# Binder design notebook: ribosome-binding factor A

The target was ribosome-binding factor A from Bacillota, possibly a single domain of it.

Target sequence: MSERLARLAQEIKKEVSSILATEVKDPRLGMISITDVEVARDLAVAKIYFSQLGDEEERARTLEGLERAKGFIRTELAKRLRRVRHTPEIVFLFDPSLEHGTKMDAILKTLQITKEDGVSNEQPGTDRPVPPRS

Starting binder, the first template: PPPPDDDLDPLDRAFDRLDASNGAVAGAFANFERSGGTDASRRAVDRALRRHRRNTDRFARAEDRDDERERRARRQ

The two are predicted to dock like this:
Amino acid sequence: MSERLARLAQEIKKEVSSILATEVKDPRLGMISITDVEVARDLAVAKIYFSQLGDEEERARTLEGLERAKGFIRTELAKRLRRVRHTPEIVFLFDPSLEHGTKMDAILKTLQITKEDGVSNEQPGTDRPVPPRS
Amino acid sequence: PPPPDDDLDPLDRAFDRLDASNGAVAGAFANFERSGGTDASRRAVDRALRRHRRNTDRFARAEDRDDERERRARRQ
């Protein structure tokens, strides 16, 4: 990934974290961590990975809340980004890495079993030309 | 807001063009929706998508050249 894309990804990570902490009214969304951002090479989409301790039902609810707030978050992000004039569409994805690196999965890490599907060059995202939901 | 700068290196210029065409795609889609999906607005979306694809390819090539220069410099 080029230096320009990496800097954009880090800017998005910083600003989305701030927006979730300060601008979103749902306190459940303020309790998540943004762990990584991947920006598609064509700038069309930014995949925003989040983590949260909790069961599957709580994570599903959090994802639903993020999807409901996606438009607002993107609008706030667009006001803050300086490395682009047009903000990518954003997609939230759960990142299980915090769960794996916590108490329950620590045994696998002591065996030096790390994530086997390291970030590859594959871009599985759907390049959807559908207009943003309003 | 970043100032426009004619002294940008080729990678930065390719990135700026990519950013601009990404915005043009978004604008074409917004116009497609407002127009109710006319043939003219659909053709404008198609043109914006083709231009953006070309800019994506140019940016990828600029990235490859920049990565090659960095690898040679590190071996020194």

Everything below was worked out in silico: the structures and the binding outcomes are a model's predictions, based on how it scored each interface, and none of it was measured.

## Helix 1 and helix 2 on the target's loops and Arg4

The first mutant was Asp19Glu + His52Asn. In the template, Asp19 on the binder's helix 1 rested against the target's Val84 and Arg85, and its side chain hydrogen-bonded to the backbone of Arg85 and His86. His52 on helix 2 sat on the target's Asp42 and hydrogen-bonded to its backbone. Carrying Asp19Glu + His52Asn, the binder was predicted to attach to the target far less firmly, so the template stayed as it was. The model reached no reliable placement for either new side chain. Glutamate is longer than aspartate and asparagine lacks histidine's ring, so either could have spoiled a close fit; the pair could not be separated here.

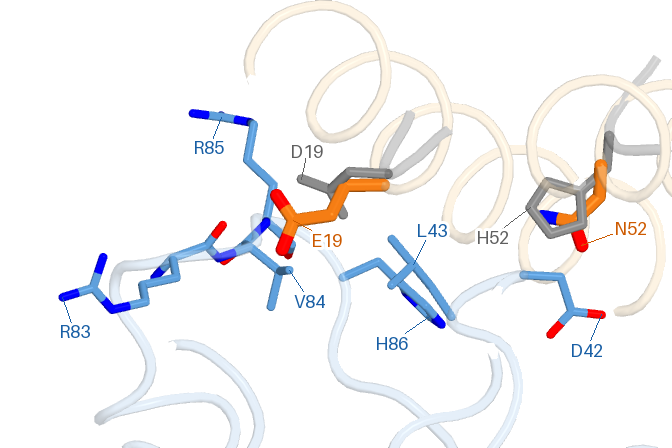
Close-up of Asp19Glu + His52Asn laid onto the earlier design's pose, with the old side chains in gray, the new ones in orange and target residues including Asp42, Val84, Arg85 and His86 in blue. Here and below, any dashes link polar atoms that lie close in one sampled model; only those that persist from model to model count as bonds in the text.

The next mutant was Pro1Gly + Phe59Leu. Pro1, in the binder's leading loop, had no steady contact with the target. Phe59 on helix 2 lay against the target's Leu5 and Arg41. Predicted binding strength for the Pro1Gly + Phe59Leu variant seemed far lower than for the running best, and the template was kept. Neither residue could be placed with confidence. Leucine is still greasy but has no aromatic ring; even so, with two mutations and no trustworthy contacts, the drop could not be assigned to either one.

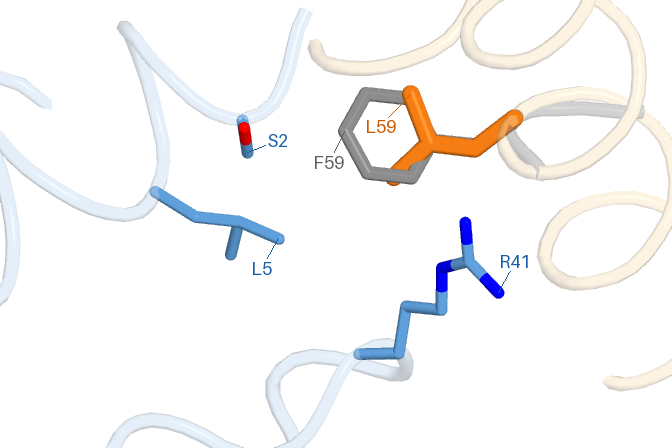
Close-up of Phe59Leu, with the target's Ser2, Leu5 and Arg41 drawn.

Leu11Ala followed, near the start of helix 1, where the leucine rested on the target's Arg4. The model's verdict was that Leu11Ala likely made the binder, relative to the running best, a tighter binder. It became the new template. Ala11 itself only grazed Arg4, but other binder residues now reached that arginine: Phe59 lay against it, and Asp66 on helix 2 formed a salt bridge with it. A plausible reading is that the smaller side chain left Arg4 freer to pair with acidic partners.

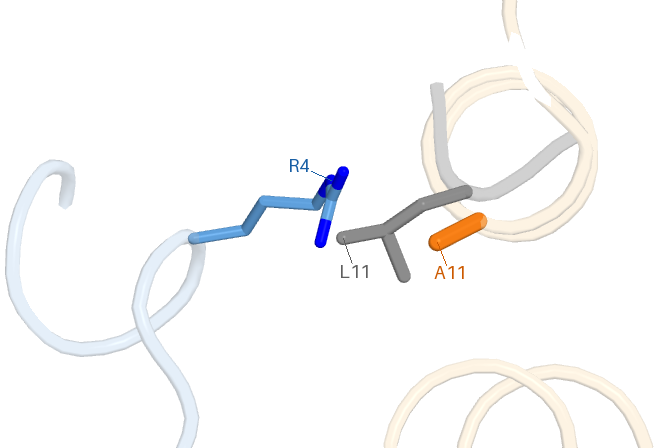
Close-up of Leu11Ala, with the target's Arg4 drawn.

## The middle of helix 1 on the target's loops

Leu18Tyr + Gly23Asn changed two helix 1 positions. Leu18 sat against the target's Asp42 and Leu43, while Gly23 made only slight contact with the target's His86. Here's my read on Leu18Tyr + Gly23Asn: probably a large loss in affinity, going by the prediction. The template was unchanged. No dependable contacts emerged for Tyr18 or Asn23. Both new side chains are bulkier than the ones they replaced, so crowding against the target's loops is a reasonable suspicion, though the mutant doesn't show which position was responsible.

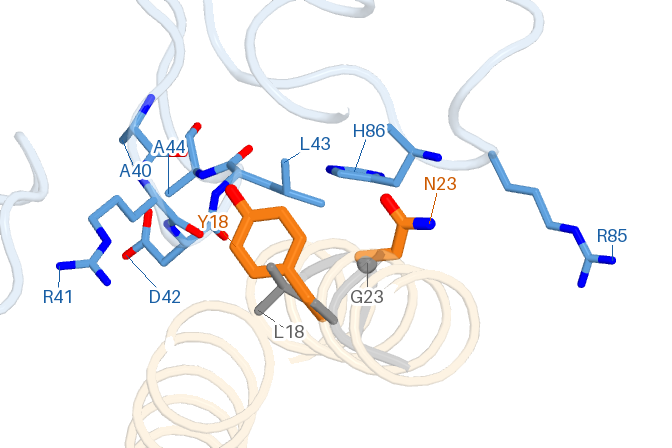
Close-up of Leu18Tyr + Gly23Asn laid onto the earlier design's pose, with target residues including Asp42, Leu43 and His86 drawn.

Asp19Glu was then tested by itself. The template's Asp19 still touched the target's Val84 and Arg85 and hydrogen-bonded to the backbone of Arg85 and His86. Our calculations indicated that Asp19Glu disfavored complex formation with the target, by a plain margin, and aspartate was retained. Glu19 kept both backbone hydrogen bonds and also came up against the target's Leu43. Since the charge was the same and the bonds survived, the extra length probably made for a poorer fit.

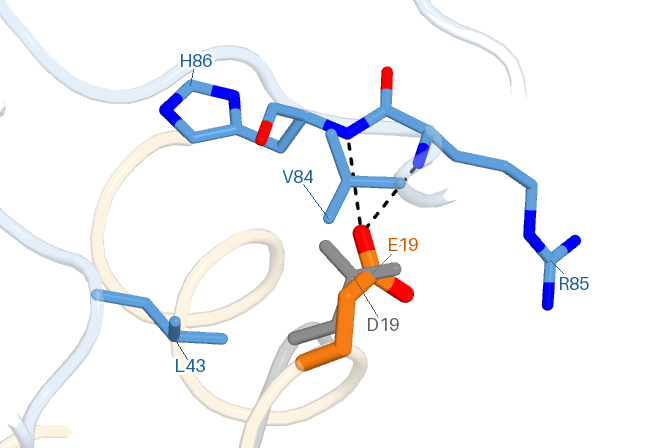
Close-up of Asp19Glu, with the target's Leu43, Val84, Arg85 and His86 drawn.

## Acidic residues around the target's Arg4 and Ser2

Asp12Ala + Asp66Phe altered one residue on each helix. In the template, Asp12 and Asp66 both formed salt bridges with the target's Arg4. Should the binder carry Asp12Ala + Asp66Phe, its affinity for the target would be expected to fall sharply. The template held. The model did not settle on contacts for Ala12 or Phe66. Neither replacement carries a charge, so losing two negative partners for a positive arginine is the likely reason, with the share of each unknown.

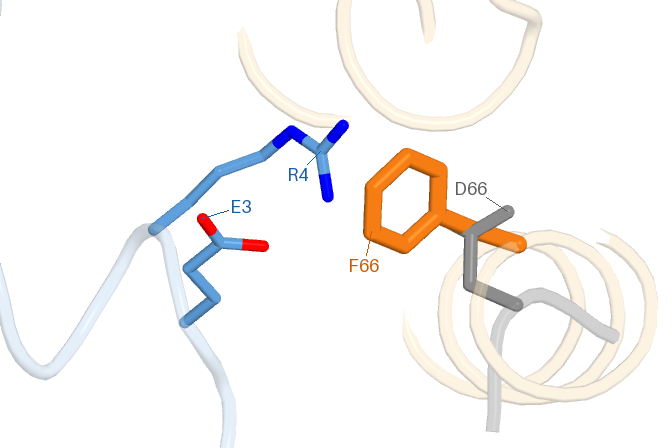
Close-up of Asp66Phe laid onto the earlier design's pose, with the target's Glu3 and Arg4 drawn.

Ala11Phe + Glu63Asn came next. Ala11 grazed the target's Arg4, and Glu63 on helix 2 rested on the target's Ser2 and hydrogen-bonded to it. Carrying Ala11Phe + Glu63Asn, the binder was predicted to hold the target much less firmly, and neither mutation was carried forward. Both new residues lacked a dependable position. Phenylalanine put bulk back where alanine had helped, while asparagine is shorter than glutamate and uncharged; either change might have hurt.

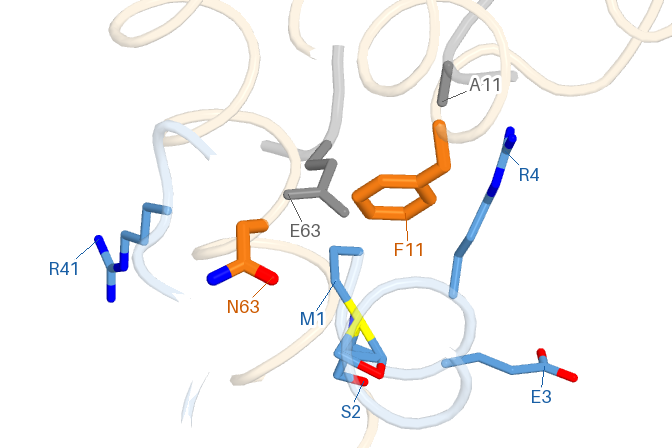
Close-up of Ala11Phe + Glu63Asn, with target residues including Ser2, Arg4 and Arg41 drawn.

Glu63Arg tested that helix 2 position alone, starting from the same contacts with the target's Ser2. Predicted binding strength for the Glu63Arg variant seemed far lower than for the running best, so Glu63 remained in the template. Arg63 had no contacts the model could stand behind. The mutation swapped a negative side chain for a positive one close to the target's Arg4, and repulsion between like charges probably explains much of the loss.

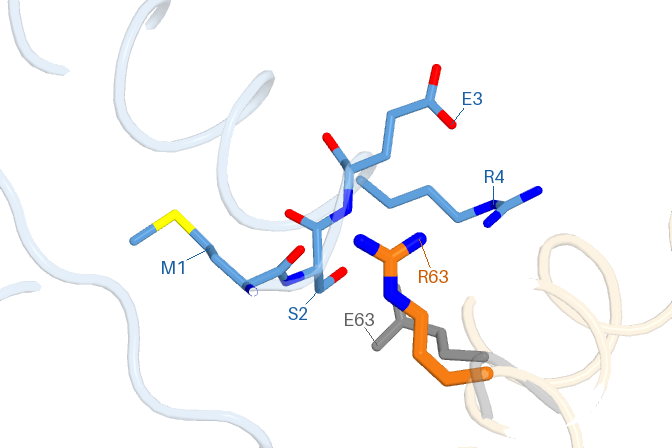
Close-up of Glu63Arg laid onto the earlier design's pose, with the target's Met1, Ser2, Glu3 and Arg4 drawn.

## Polar and greasy positions along helix 1, and Phe59

Asp19Ile + Asn22Ile replaced two polar residues on helix 1. Asp19 had its usual hydrogen bonds to the backbone of the target's Arg85 and His86. Asn22 rested against the target's Leu43 and hydrogen-bonded to its backbone. By the model's estimate, Asp19Ile + Asn22Ile likely made the binder, relative to the running best, a much looser binder. The template did not change. Neither isoleucine was placed convincingly. An isoleucine side chain cannot form hydrogen bonds, so the backbone links at both positions were probably forfeited.

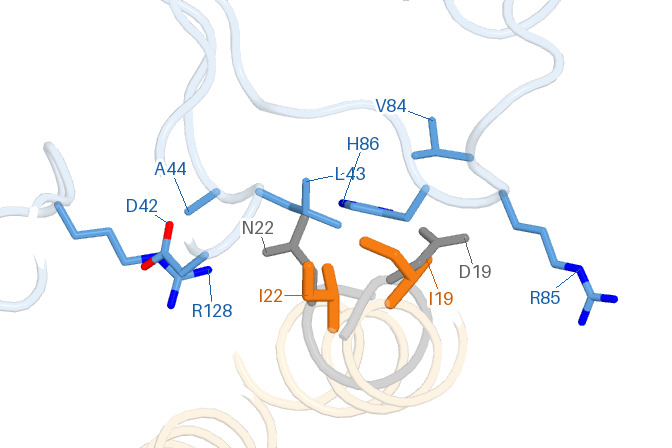
Close-up of Asp19Ile + Asn22Ile laid onto the earlier design's pose, with target residues including Leu43, Val84, Arg85 and His86 drawn.

In Ala11Leu + Phe15Glu, the first mutation restored the starting leucine and the second put an acid in place of an aromatic ring. Ala11 grazed the target's Arg4; Phe15 lay against the target's Arg4, Leu43 and Val84. Here's my read on Ala11Leu + Phe15Glu: probably a severe loss in affinity, again as predicted. Both were set aside. The new side chains had no trustworthy contacts. Glutamate is poorly suited to greasy neighbors such as Leu43 and Val84, but the returning leucine may have contributed too.

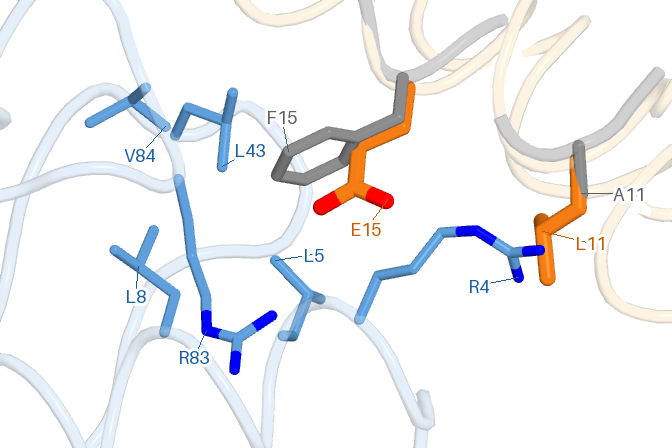
Close-up of Ala11Leu + Phe15Glu laid onto the earlier design's pose, with target residues including Arg4, Leu43 and Val84 drawn.

Phe59Leu was now made without the Pro1 change, and with Ala11 in place. Phe59 rested on the target's Arg4 and Leu5. Our calculations indicated that Phe59Leu was roughly neutral toward complex formation with the target, and the template kept its phenylalanine. Leu59 made only slight contact with the target's Ser2 and Arg4, while the binder's Asn22 picked up contact with the target's His86. That new contact may have offset the smaller side chain's weaker hold.

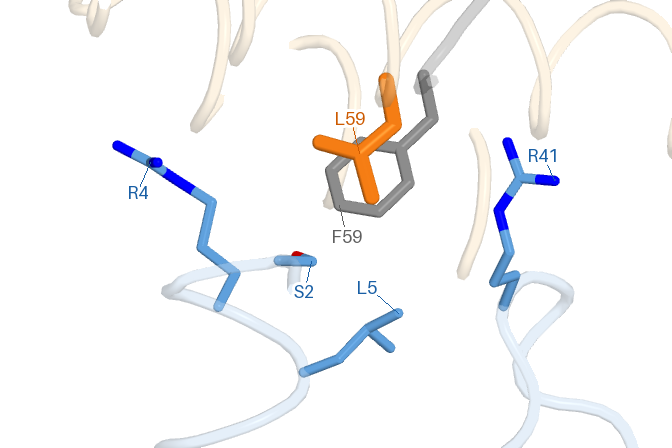
Close-up of Phe59Leu, with the target's Ser2, Arg4, Leu5 and Arg41 drawn.

Asn22Asp was a change of nearly equal size. Asn22 sat on the target's Leu43, its side chain hydrogen-bonded to that residue's backbone. Should the binder carry Asn22Asp, its affinity for the target would be predicted to fall steeply. Asn22 was kept. The model offered no firm contacts for Asp22. With size almost constant, the added negative charge is the likeliest culprit, the more so with the target's acidic Asp42 next to Leu43.

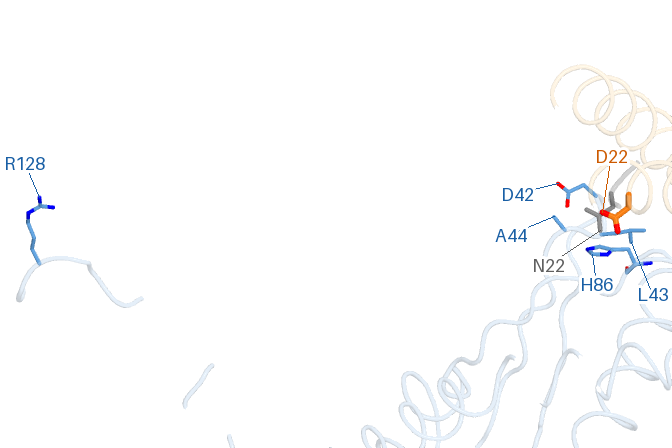
Close-up of Asn22Asp, with target residues including Asp42, Leu43 and His86 drawn.

## Thr56 and positions away from the contact surface

Val25Tyr + Thr56Lys paired a helix 1 residue that had no steady target contact with a helix 2 residue, Thr56, that rested on the target's Arg41 and Asp42. Carrying Val25Tyr + Thr56Lys, the binder was predicted to attach to the target less firmly, and the template stood. Tyr25 still found nothing steady to touch, and Lys56 kept Asp42 but lost Arg41. A positive lysine may have been pushed away from the positive arginine, though the tyrosine's part in the loss is unknown.

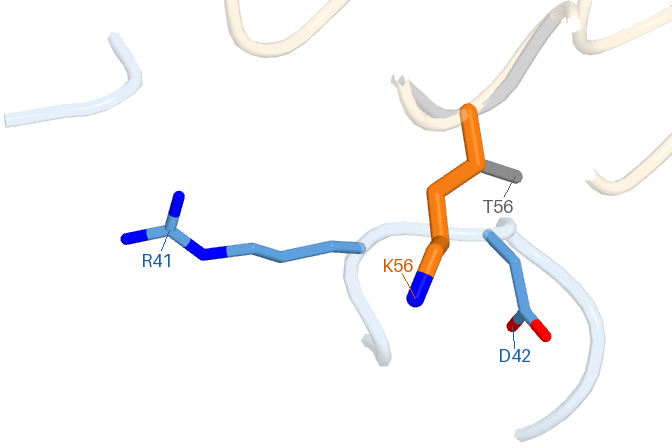
Close-up of Thr56Lys, with the target's Arg41 and Asp42 drawn.

Asp16Asn + Phe29Lys changed two helix 1 residues, neither of which had steady contact with the target in the template. Predicted binding strength for the Asp16Asn + Phe29Lys variant seemed higher than for the running best, and both mutations were carried into a new template. Asn16 and Lys29 made no steady target contact either. The contacts therefore don't explain the gain, and nothing here shows whether one mutation or both produced it.

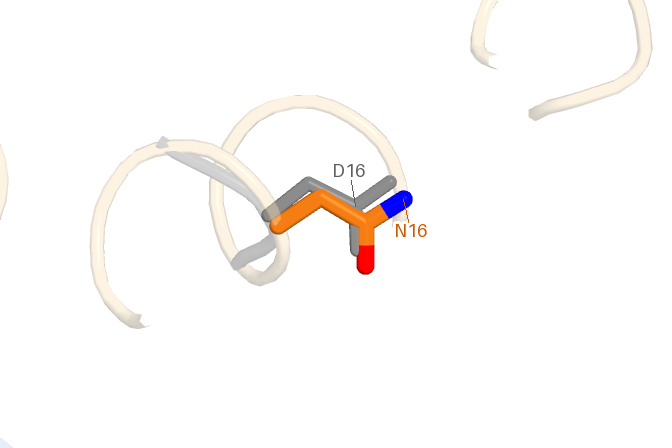
Close-up of Asp16Asn, where no target residue is close enough to be drawn.

## The start of helix 1 and the loop before it

Ala11Gly + Asp12Pro changed neighboring residues. In the new template, Ala11 rested on the target's Arg4 and Asp12 formed a salt bridge with it. The model suggested that Ala11Gly + Asp12Pro likely made the binder, relative to the running best, a looser binder, and the template was retained. Gly11 only brushed Arg4, and Pro12 sat against it without a salt bridge. Asp9 and Glu63 also lost their salt bridges to Arg4, and Phe59 lost its contact there. The loss of so much opposite charge around Arg4 probably accounts for the result, whichever mutation set it off.

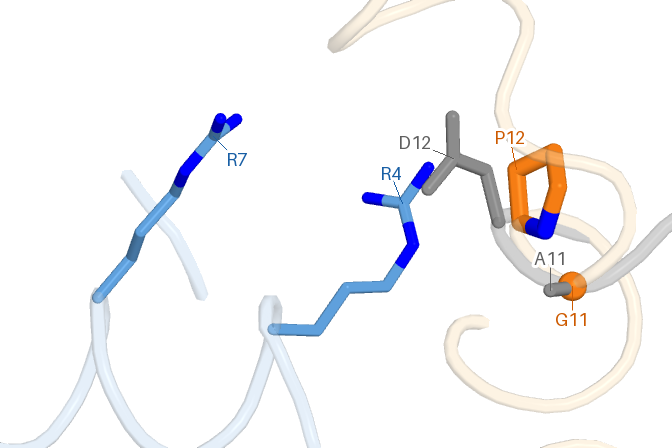
Close-up of Ala11Gly + Asp12Pro, with the target's Arg4 and Arg7 drawn.

Pro2Leu + Asp9Glu lay in the loop ahead of helix 1. Pro2 grazed the target's Arg85, and Asp9 formed a salt bridge with the target's Arg4. Here's my read on Pro2Leu + Asp9Glu: probably no real difference in affinity, on the model's evidence. The template was left alone. Leu2 had no steady contact, Glu9 kept the salt bridge, and the binder's overall pose shifted. Glutamate carries the same charge as aspartate, which probably let it go on serving Arg4.

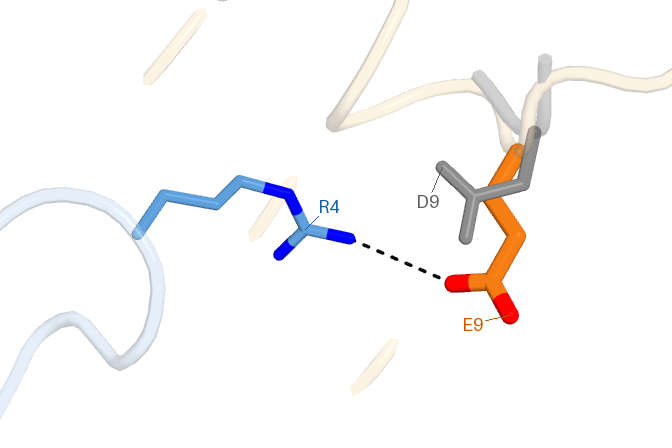
Close-up of Asp9Glu, with the target's Arg4 drawn.

Asp19Ile + Glu63Leu replaced an acid on each helix. Asp19 held the backbone of the target's Arg85 and His86 through hydrogen bonds; Glu63 hydrogen-bonded to the target's Ser2 and formed a salt bridge with Arg4. Our calculations indicated that Asp19Ile + Glu63Leu strongly disfavored complex formation with the target, and neither mutation was adopted. No reliable contacts were found for Ile19 or Leu63. Greasy side chains can replace neither the hydrogen bonds nor the charge pairing, which probably explains the drop, though not how it divides between the two.

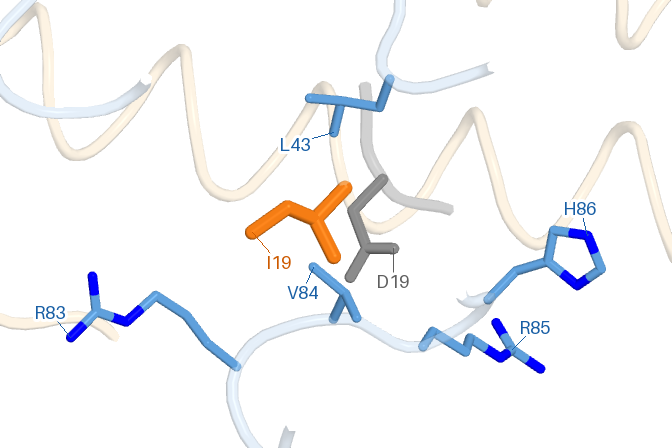
Close-up of Asp19Ile, with the target's Leu43, Arg83, Val84, Arg85 and His86 drawn.

## The best design and what this target wants

The best design was the template carrying Leu11Ala, Asp16Asn and Phe29Lys, predicted to bind far more strongly than the starting binder.

Final binder sequence: PPPPDDDLDPADRAFNRLDASNGAVAGAKANFERSGGTDASRRAVDRALRRHRRNTDRFARAEDRDDERERRARRQ

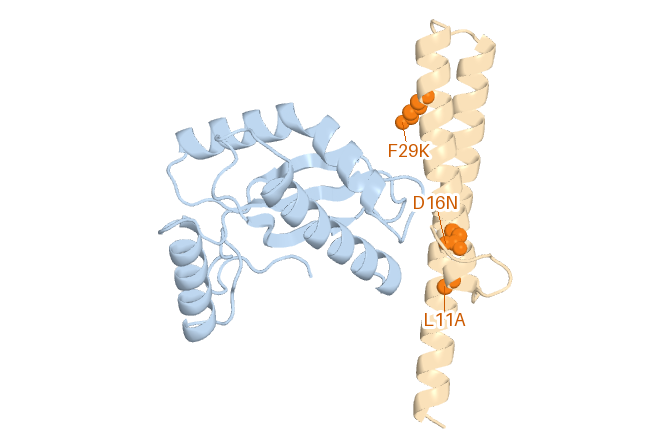
The whole final complex, with the target in pale blue, the binder in pale orange, and the side chains that differ from the start as orange spheres.

The predictions favored a binder that surrounds the target's Arg4 with acids. In the best design, Asp9, Asp12, Glu63 and Asp66 all formed salt bridges with it. Glutamate seemed acceptable at position 9. Position 63 should stay acidic: arginine alone was very costly there, and asparagine and leucine each appeared in poor pairs. The case for Asp12 and Asp66 rests on paired mutations only. Position 11, beside the same arginine, favored a small alanine over leucine; phenylalanine and glycine there came only in losing pairs.

Helix 1 also needs precise polar contacts with the target's loops. Asp19 served the backbone of Arg85 and His86, and even glutamate was a step down. Asn22 served the backbone of Leu43, and aspartate there was predicted to be very damaging. Isoleucine at either position appeared only in heavily losing pairs.

Between these lie the greasy contacts. Phe15 and Leu18 look worth keeping, as do His52 and Thr56 on helix 2, but each was tested only alongside another change. Position 59 was more forgiving, since leucine roughly matched phenylalanine once Ala11 was present. Asn16 and Lys29 came with a predicted gain that the contacts leave unexplained.

What to avoid, on these predictions, is positive charge at position 63, negative charge at position 22, and bulk at position 11. Greasy replacements for the polar residues at 19, 22 and 63 also look unwise, with the caution that they were never tested singly.